# Substitutions in a minibinder against an Entotheonella carrier domain

The target was a carrier domain-containing protein from Entotheonella.

Target sequence: MSNPFGTPEIKRALWHLIQQRTPSTWQLDELHHGLSLGEDGGLGLDSVAMVELFVACEDYFGLPFPVKMLEDSPPTVGQLIEHVQHYSSLPVR

Starting minibinder: SRIERMLRKIARSGGELTDEIRRELASFTPEERGEIAEHLFEAAKRAYRRQRRESRRRGLSPADERRFRRSILRAFGVAAQIYIDFRRRA

Folding the sequences together gives this model.
């Protein structure tokens, strides 16, 4: 019980943050884990909107979203969730 | 330091990766290029937060807002481009 953010809570928070930055309306159940943030077949965020989302995520979750998350391709919704879960599972000292 | 000099050179170019800058970046190690990209990315995030706060409090002119926004967002793009392009090519 050390994880303050379960997967449903993280996904709902991401959905709220994403909705503020996409041109289209997305339902919560349409944000499946394989959905890319990017323009090709994904949420349609360009690099500017994606970085703005990263800042919003840092403000909301209180953890870093570094440039290495863009290393190979735009991240997916699942990768964002895993990132938050990883930090939430680290020991608090 | 050499990294600090590189960061200033990128800033003076308006965040554009000119051919000269690209050639100079190739002389850094992949680890050093990652550090440069992370510094730019973090600086751009701080600048974006500052500009957002100032816009709310002071109501910058539309021309000033567009200028600052383009500069900040260009730096974000450059940082990601350095990380992706130069890590893949190394």
């Amino acid at each position: 019980m050390s994880n303050p953010f379960g997967t449903p809570e993280i996904k709902r928070a991401l959905w709220h943050l994403i909705q503020q930055r996409t041109p289209s309306t997305w339902q919560l159940d349409e944000l499946h884990h394989g959905l890319s943030l990017g323009e090709d077949g994904g949420l349609g965020l360009d690099s500017v909107a994606m970085v703005e989302l990263f800042v919003a995520c840092e403000d909301y979750f209180g953890l870093p979203f570094p440039v290495k998350m863009l290393e190979d391709s735009p991240p997916t919704v699942g990768q964002l969730i895993e990132h938050v879960q990883h930090y939430s599972s680290l020991p608090v000292r | 330091s050499r990294i600090e000099r590189m960061l200033r050179k990128i800033a003076r170019s308006g965040g554009e990766l000119t051919d000269e800058i690209r050639r100079e970046l190739a002389s850094f190690t992949p680890e050093e290029r990652g550090e440069i990209a992370e510094h730019l990315f973090e600086a751009a995030k701080r600048a974006y937060r500052r500009q957002r706060r100032e816009s709310r409090r002071r109501g910058l002119s539309p021309a000033d807002e567009r200028r600052f926004r383009r500069s900040i967002l260009r730096a974000f793009g450059v940082a990601a481009q350095i990380y992706i392009d130069f890590r893949r090519r190394a």

All structures and effects on binding here were computed, not measured, with each outcome reflecting how a modelled interface scored.

## Binder helices 3 and 4

Round 1 introduced K45R and L73M into the starting binder. K45 had lain against target V55, formed a salt bridge with target E58 and hydrogen-bonded to the backbone of target F65, while L73 touched target V48. The variant scored far below the start and could not be placed reliably on the target. Arginine keeps lysine's charge but may have fitted those contacts poorly, although methionine could also have been responsible.

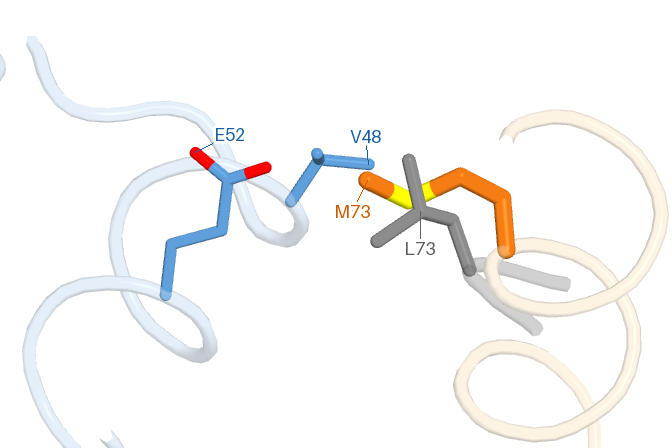
L73M near target V48 and E52, overlaid on the earlier pose, with the old side chain gray, the new one orange and target residues blue. Here and below, any dashes link polar atoms that lie close in one sampled model; the text goes by what most predictions agree on, which may be fewer bonds.

Round 2 paired E38A with F41W. Both original residues touched target P66 and V67; E38 also hydrogen-bonded to the V67 backbone, and F41 reached target V51 and F54. Predicted binding was essentially unchanged, so the start remained the incumbent, the best design so far. Alanine lost its predecessor's hydrogen bond, while tryptophan traded target V51 for L70 and bonded to the target's F65 backbone. These changes may have cancelled out.

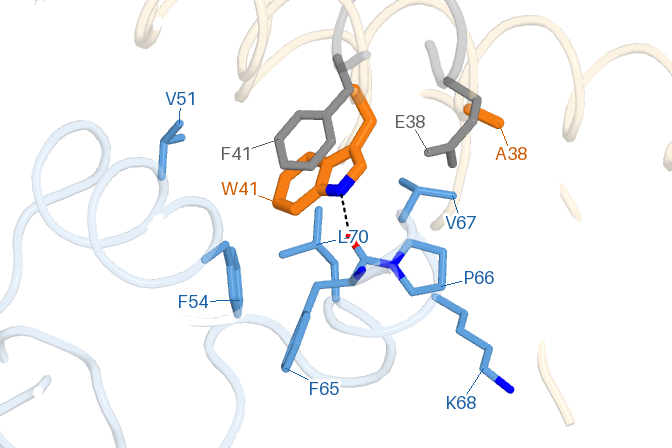
F41W and E38A beside target F54, F65, P66, V67 and L70.

Round 3 made D64E, at a position without steady target contact, and F76Y, whose ring rested on target V51. The result was a predicted gain, and this became the incumbent. E64 stayed clear of the target, but Y76 now touched target S47, M50, V51 and L70, and binder I84 reached target S73. Tyrosine's broader packing was the likelier cause, though it was not tested alone.

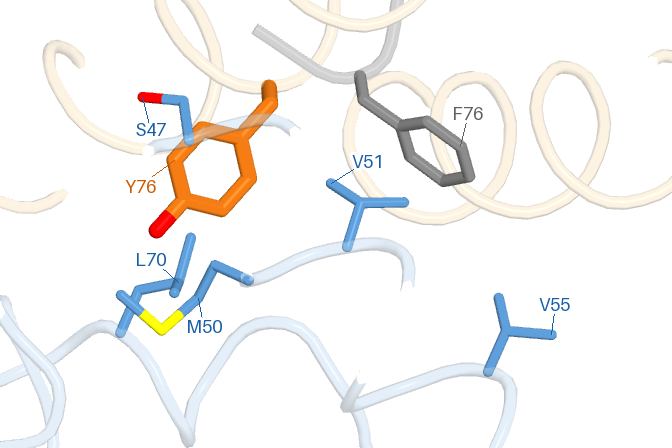
F76Y among target S47, M50, V51 and L70.

Round 4 combined E38D, Y48L and R88Y. E38 held target P66 and V67, Y48 covered target E52 and V55, and R88 bonded to the target's E71 backbone and paired with its D72. Predicted binding was weaker, and the variant was dropped. L48 kept both neighbors, but the shorter D38 retained only packing against target V67, and Y88 made no lasting contact. Binder R69 also lost its salt bridge to target D46. Fewer polar links plausibly explained the decline.

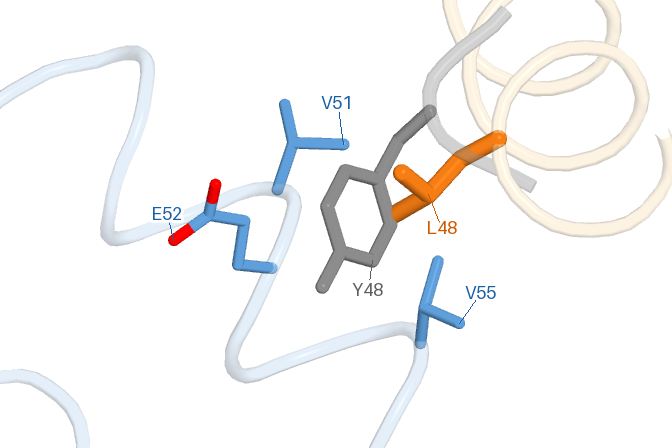
Y48L beside target V51, E52 and V55.

In round 5, E38Q altered the residue against target P66 and V67, and R87V replaced an arginine that by then had no steady contact. The variant scored above the incumbent and replaced it. Q38 preserved the packing and backbone hydrogen bond, and V87 remained free. Binder Y83 gained packing on target L70, and binder R88 on target E71. Removing a negative charge near an acidic target may have helped.

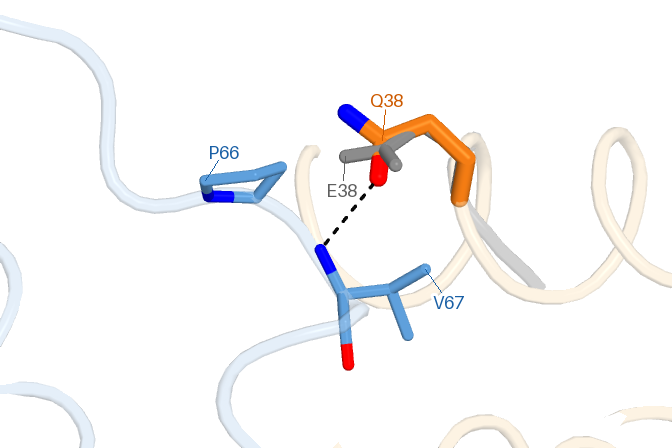
E38Q against target P66 and V67.

## Around target V51 and L70

Round 6 tried A37K, A44I and Y76H. The alanines only grazed target V67 and V51, respectively, while Y76 sat against target S47, V51 and L70. A large predicted loss followed, with no credible bound arrangement. Bulkier residues may have crowded the interface, or histidine may have been too polar for this greasy patch.

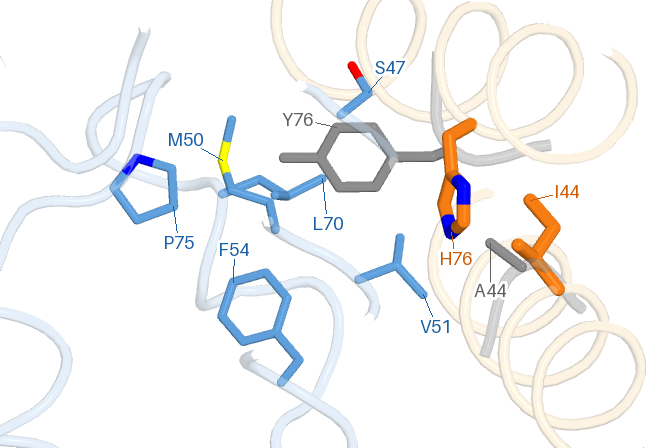
Y76H and A44I, overlaid on the earlier pose, near target S47, V51 and L70.

Round 7 joined Y76F, at that same patch, to I84R, where isoleucine touched target S73. Predicted binding was greatly reduced. Both new residues kept their predecessors' contacts, although binder Y83 lost target L70. That small change did little to explain so large a drop.

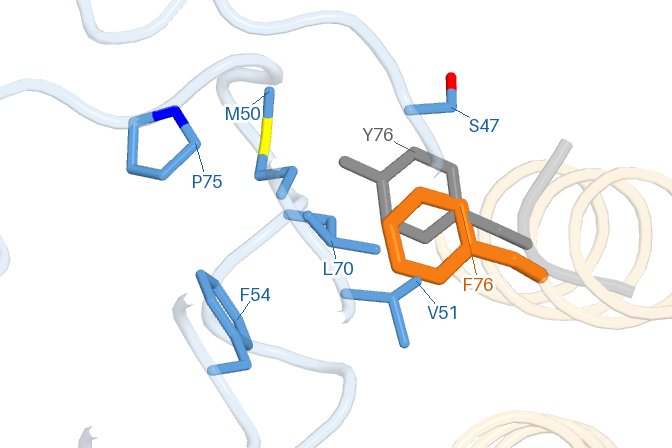
Y76F among target S47, M50, V51 and L70.

Round 8 brought Q38F, A44Q and R52E. Q38 had bonded to the target's V67 backbone, A44 lay just within reach of target V51, and R52 paired with target D59. This design scored far below the incumbent, and its placement was uncertain. Phenylalanine cannot donate that hydrogen bond, glutamine needs more room than alanine, and glutamate would repel the target's aspartate. Any of these could have contributed.

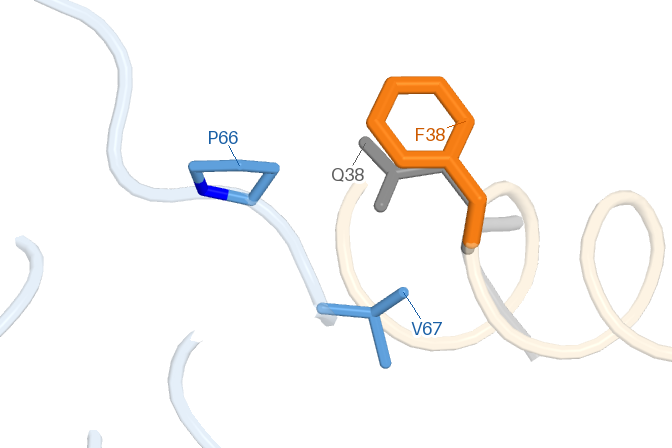
Q38F, overlaid on the earlier pose, beside target P66 and V67.

Round 9 made A44P and Y76E, replacing the alanine near target V51 and the ring against target S47, V51 and L70. Predicted binding was much weaker, and no dependable complex emerged. Proline probably disturbed helix 3, while glutamate would have put a charge against hydrophobic side chains.

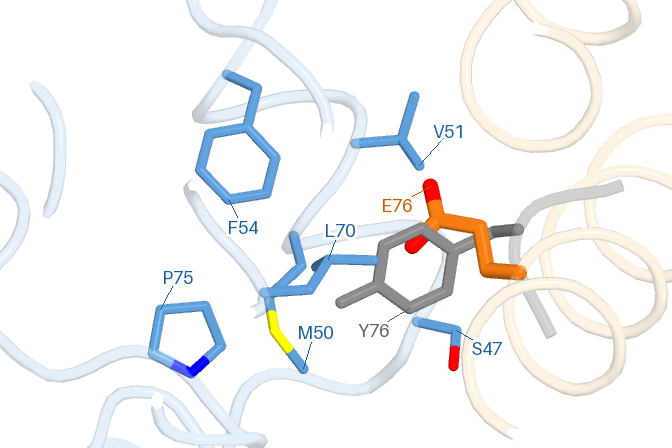
Y76E, overlaid on the earlier pose, near target S47, M50, V51 and L70.

Round 10 coupled A44F, again beside target V51, with R69L, whose arginine paired with target D46 and touched target V48. The predicted loss was large, and the binder again lacked a trustworthy position. Leucine could not supply the salt bridge, and phenylalanine may have been too bulky. Every replacement of binder A44 had accompanied such a collapse, though always with other substitutions.

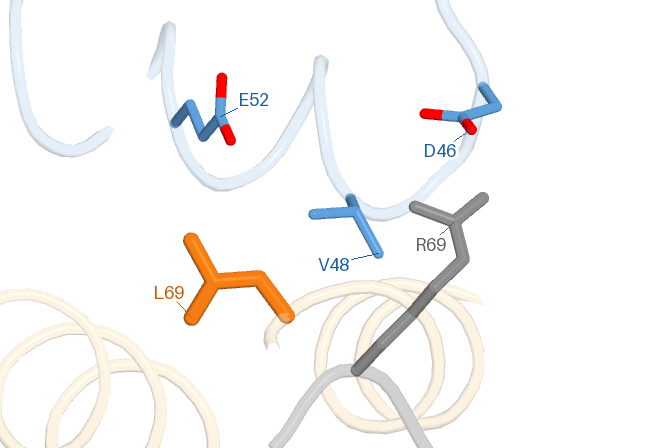
R69L, overlaid on the earlier pose, near target D46 and V48.

Round 11 tested P62E, at a position without steady contact, together with Y76F by target S47, V51 and L70 and I84R by target S73. It scored far below the round 5 incumbent. E62 stayed free and F76 kept its neighbors, but R84 lost steady contact and binder Y83 again left target L70. The resemblance to round 7 implicated the shared pair without separating its members.

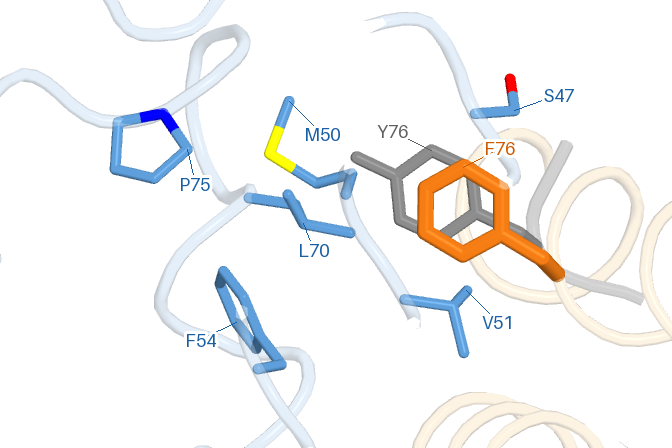
Y76F beside target S47, V51, F54 and L70.

## The patch at target V67 and the acidic rim

Round 12 made F41Y and R52M. F41 nestled against target F54, P66, V67 and L70, and R52 paired with target D59. Predicted binding fell sharply. Y41 gained a bond to the target's F65 backbone but left its L70, and M52 made no steady contact. Binder Y83 and R88 also lost packing on target L70 and E71, respectively. The new hydrogen bond apparently could not offset the missing salt bridge and packing.

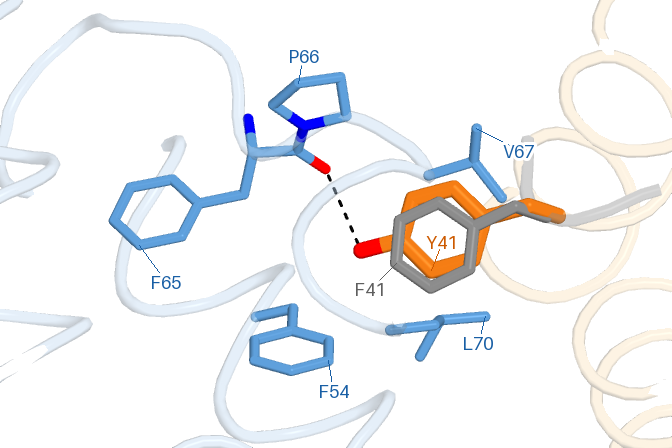
F41Y among target F54, F65, P66, V67 and L70.

Round 13 exchanged arginine for lysine twice, with R33K away from steady contact and R69K at the residue holding target D46 and V48. The variant scored level with the incumbent and was not kept. K33 remained free, and K69 merely brushed target V48 without a salt bridge, suggesting that this bridge was dispensable, at least with the positive charge retained.

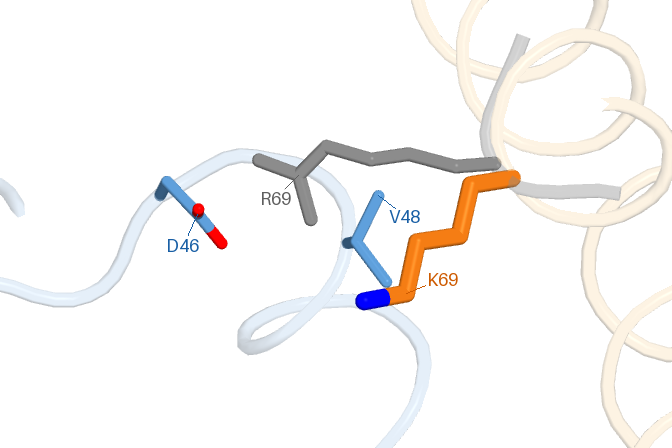
R69K near target D46 and V48.

Round 14 combined F41V, A79D and Y83R. F41 covered target F54, P66, V67 and L70, A79 had no steady contact, and Y83 spanned target V67, K68, L70 and E71. Predicted binding was reduced, and the binder shifted. V41 touched only target V51 and V67, R83 only target V67 and L70, and D79 grazed target S47. New links included binder R70 to target D46, but these seemingly did not make up for losing both aromatic rings.

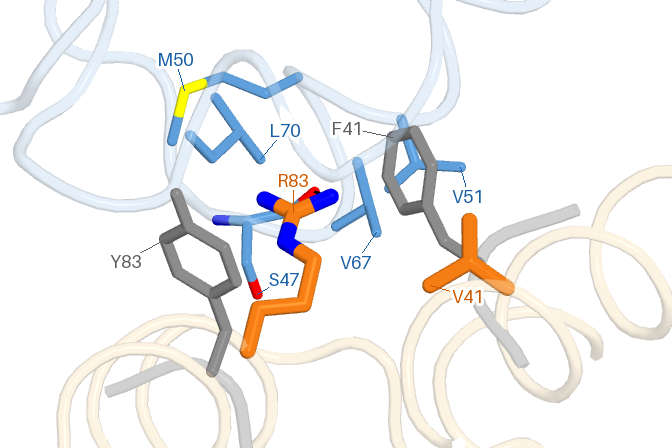
Y83R and F41V near target V51, V67 and L70, with the old binder overlaid on the new pose.

## Along the target from V48 to S73

Round 15 introduced G34A, R67S and L73E. G34 lightly touched target V67, R67 had no steady partner, and L73 rested on target V48. Predicted binding improved, making this the incumbent. All three positions kept the same contacts, so these did not explain the gain. Alanine may have steadied helix 3, since it favors helices more than glycine does.

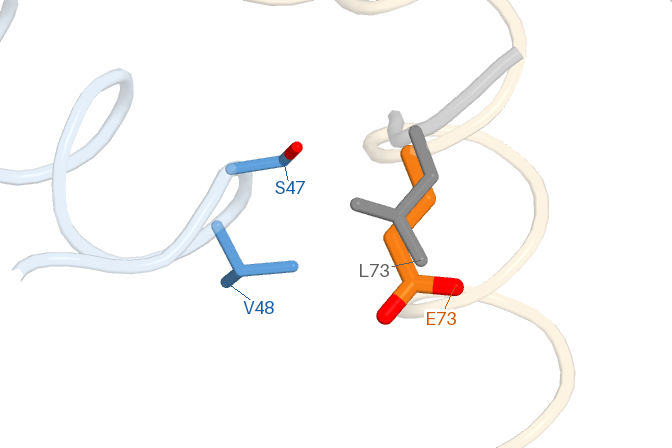
L73E beside target S47 and V48.

Round 16 made F41G and Y83M. Both rings touched target V67 and L70; F41 also covered target F54 and P66, while Y83 reached target K68 and hydrogen-bonded to target E71. The outcome was a large predicted loss. G41 scarcely reached target V67, M83 kept the packing without the hydrogen bond, and binder Q38 lost its packing. Binder R88 swapped a backbone bond for a salt bridge with target E71. The gap left by glycine was the likeliest cause.

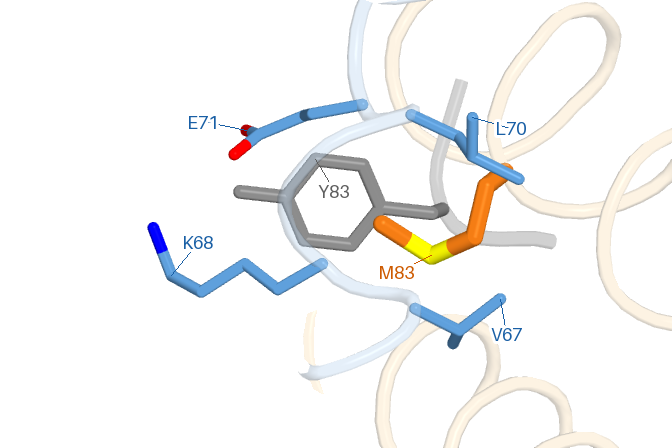
Y83M against target V67, K68, L70 and E71.

Round 17 placed two glutamines, I84Q at the contact with target S73 and D85Q where there was no steady contact. Predicted binding held steady, and the incumbent stayed. Q84 bonded to the target's L70 backbone, while Q85 remained free. Binder A80 gained target L70 and binder R88 paired with target D72, but binder Y83 lost its L70 packing and E71 hydrogen bond. The exchanges appeared to balance.

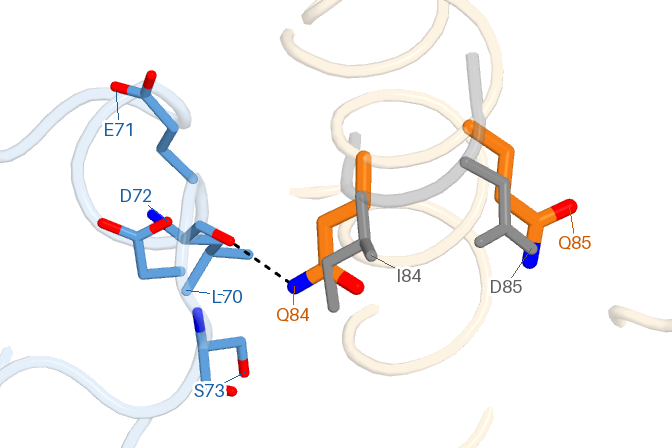
I84Q and D85Q near target L70, E71, D72 and S73.

Round 18 paired I72V with Y76F. I72 touched target V48 and V51, and Y76 touched target S47, M50, V51 and L70. The variant scored below the incumbent. V72 kept both neighbors, but F76 lost target M50 and binder E73 lost target V48. Trimming both side chains probably loosened the packing.

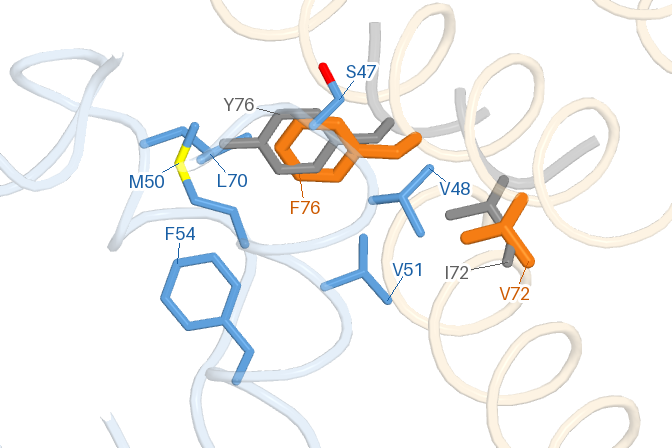
Y76F and I72V beside target V48, M50, V51 and L70.

## What this target wants

The round 15 design was best overall and scored far above the start, with a confidently modelled interface. It carried G34A, E38Q, D64E, R67S, L73E, F76Y and R87V.

Final minibinder: SRIERMLRKIARSGGELTDEIRRELASFTPEERAEIAQHLFEAAKRAYRRQRRESRRRGLSPAEERSFRRSIERAYGVAAQIYIDFVRRA

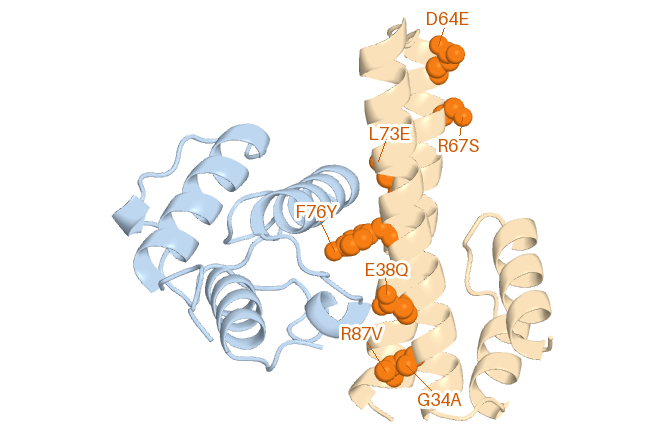
The final complex, with the target pale blue, the binder pale orange and side chains that differ from the start as orange spheres.

The predictions favored aromatic binder residues over the target's hydrophobic center: F41 against F54, P66, V67 and L70, Y76 against M50 and V51, and Y83 along V67 to E71. Tryptophan appeared tolerable at binder position 41, and binder I72 and Y48 extended the coverage to target V48 and V55.

Around that center, they favored binder Q38 bonding to the target's V67 backbone, and positive binder residues K45, R49 and R52 facing target E58 and D59. Binder R69's bridge to target D46 seemed less critical.

Because substitutions always came in groups, individual blame remained an inference. Still, the predictions argued against replacing binder A44, shrinking F41, exchanging Y76 even for phenylalanine, putting arginine at position 84, or removing the positive charge at position 52.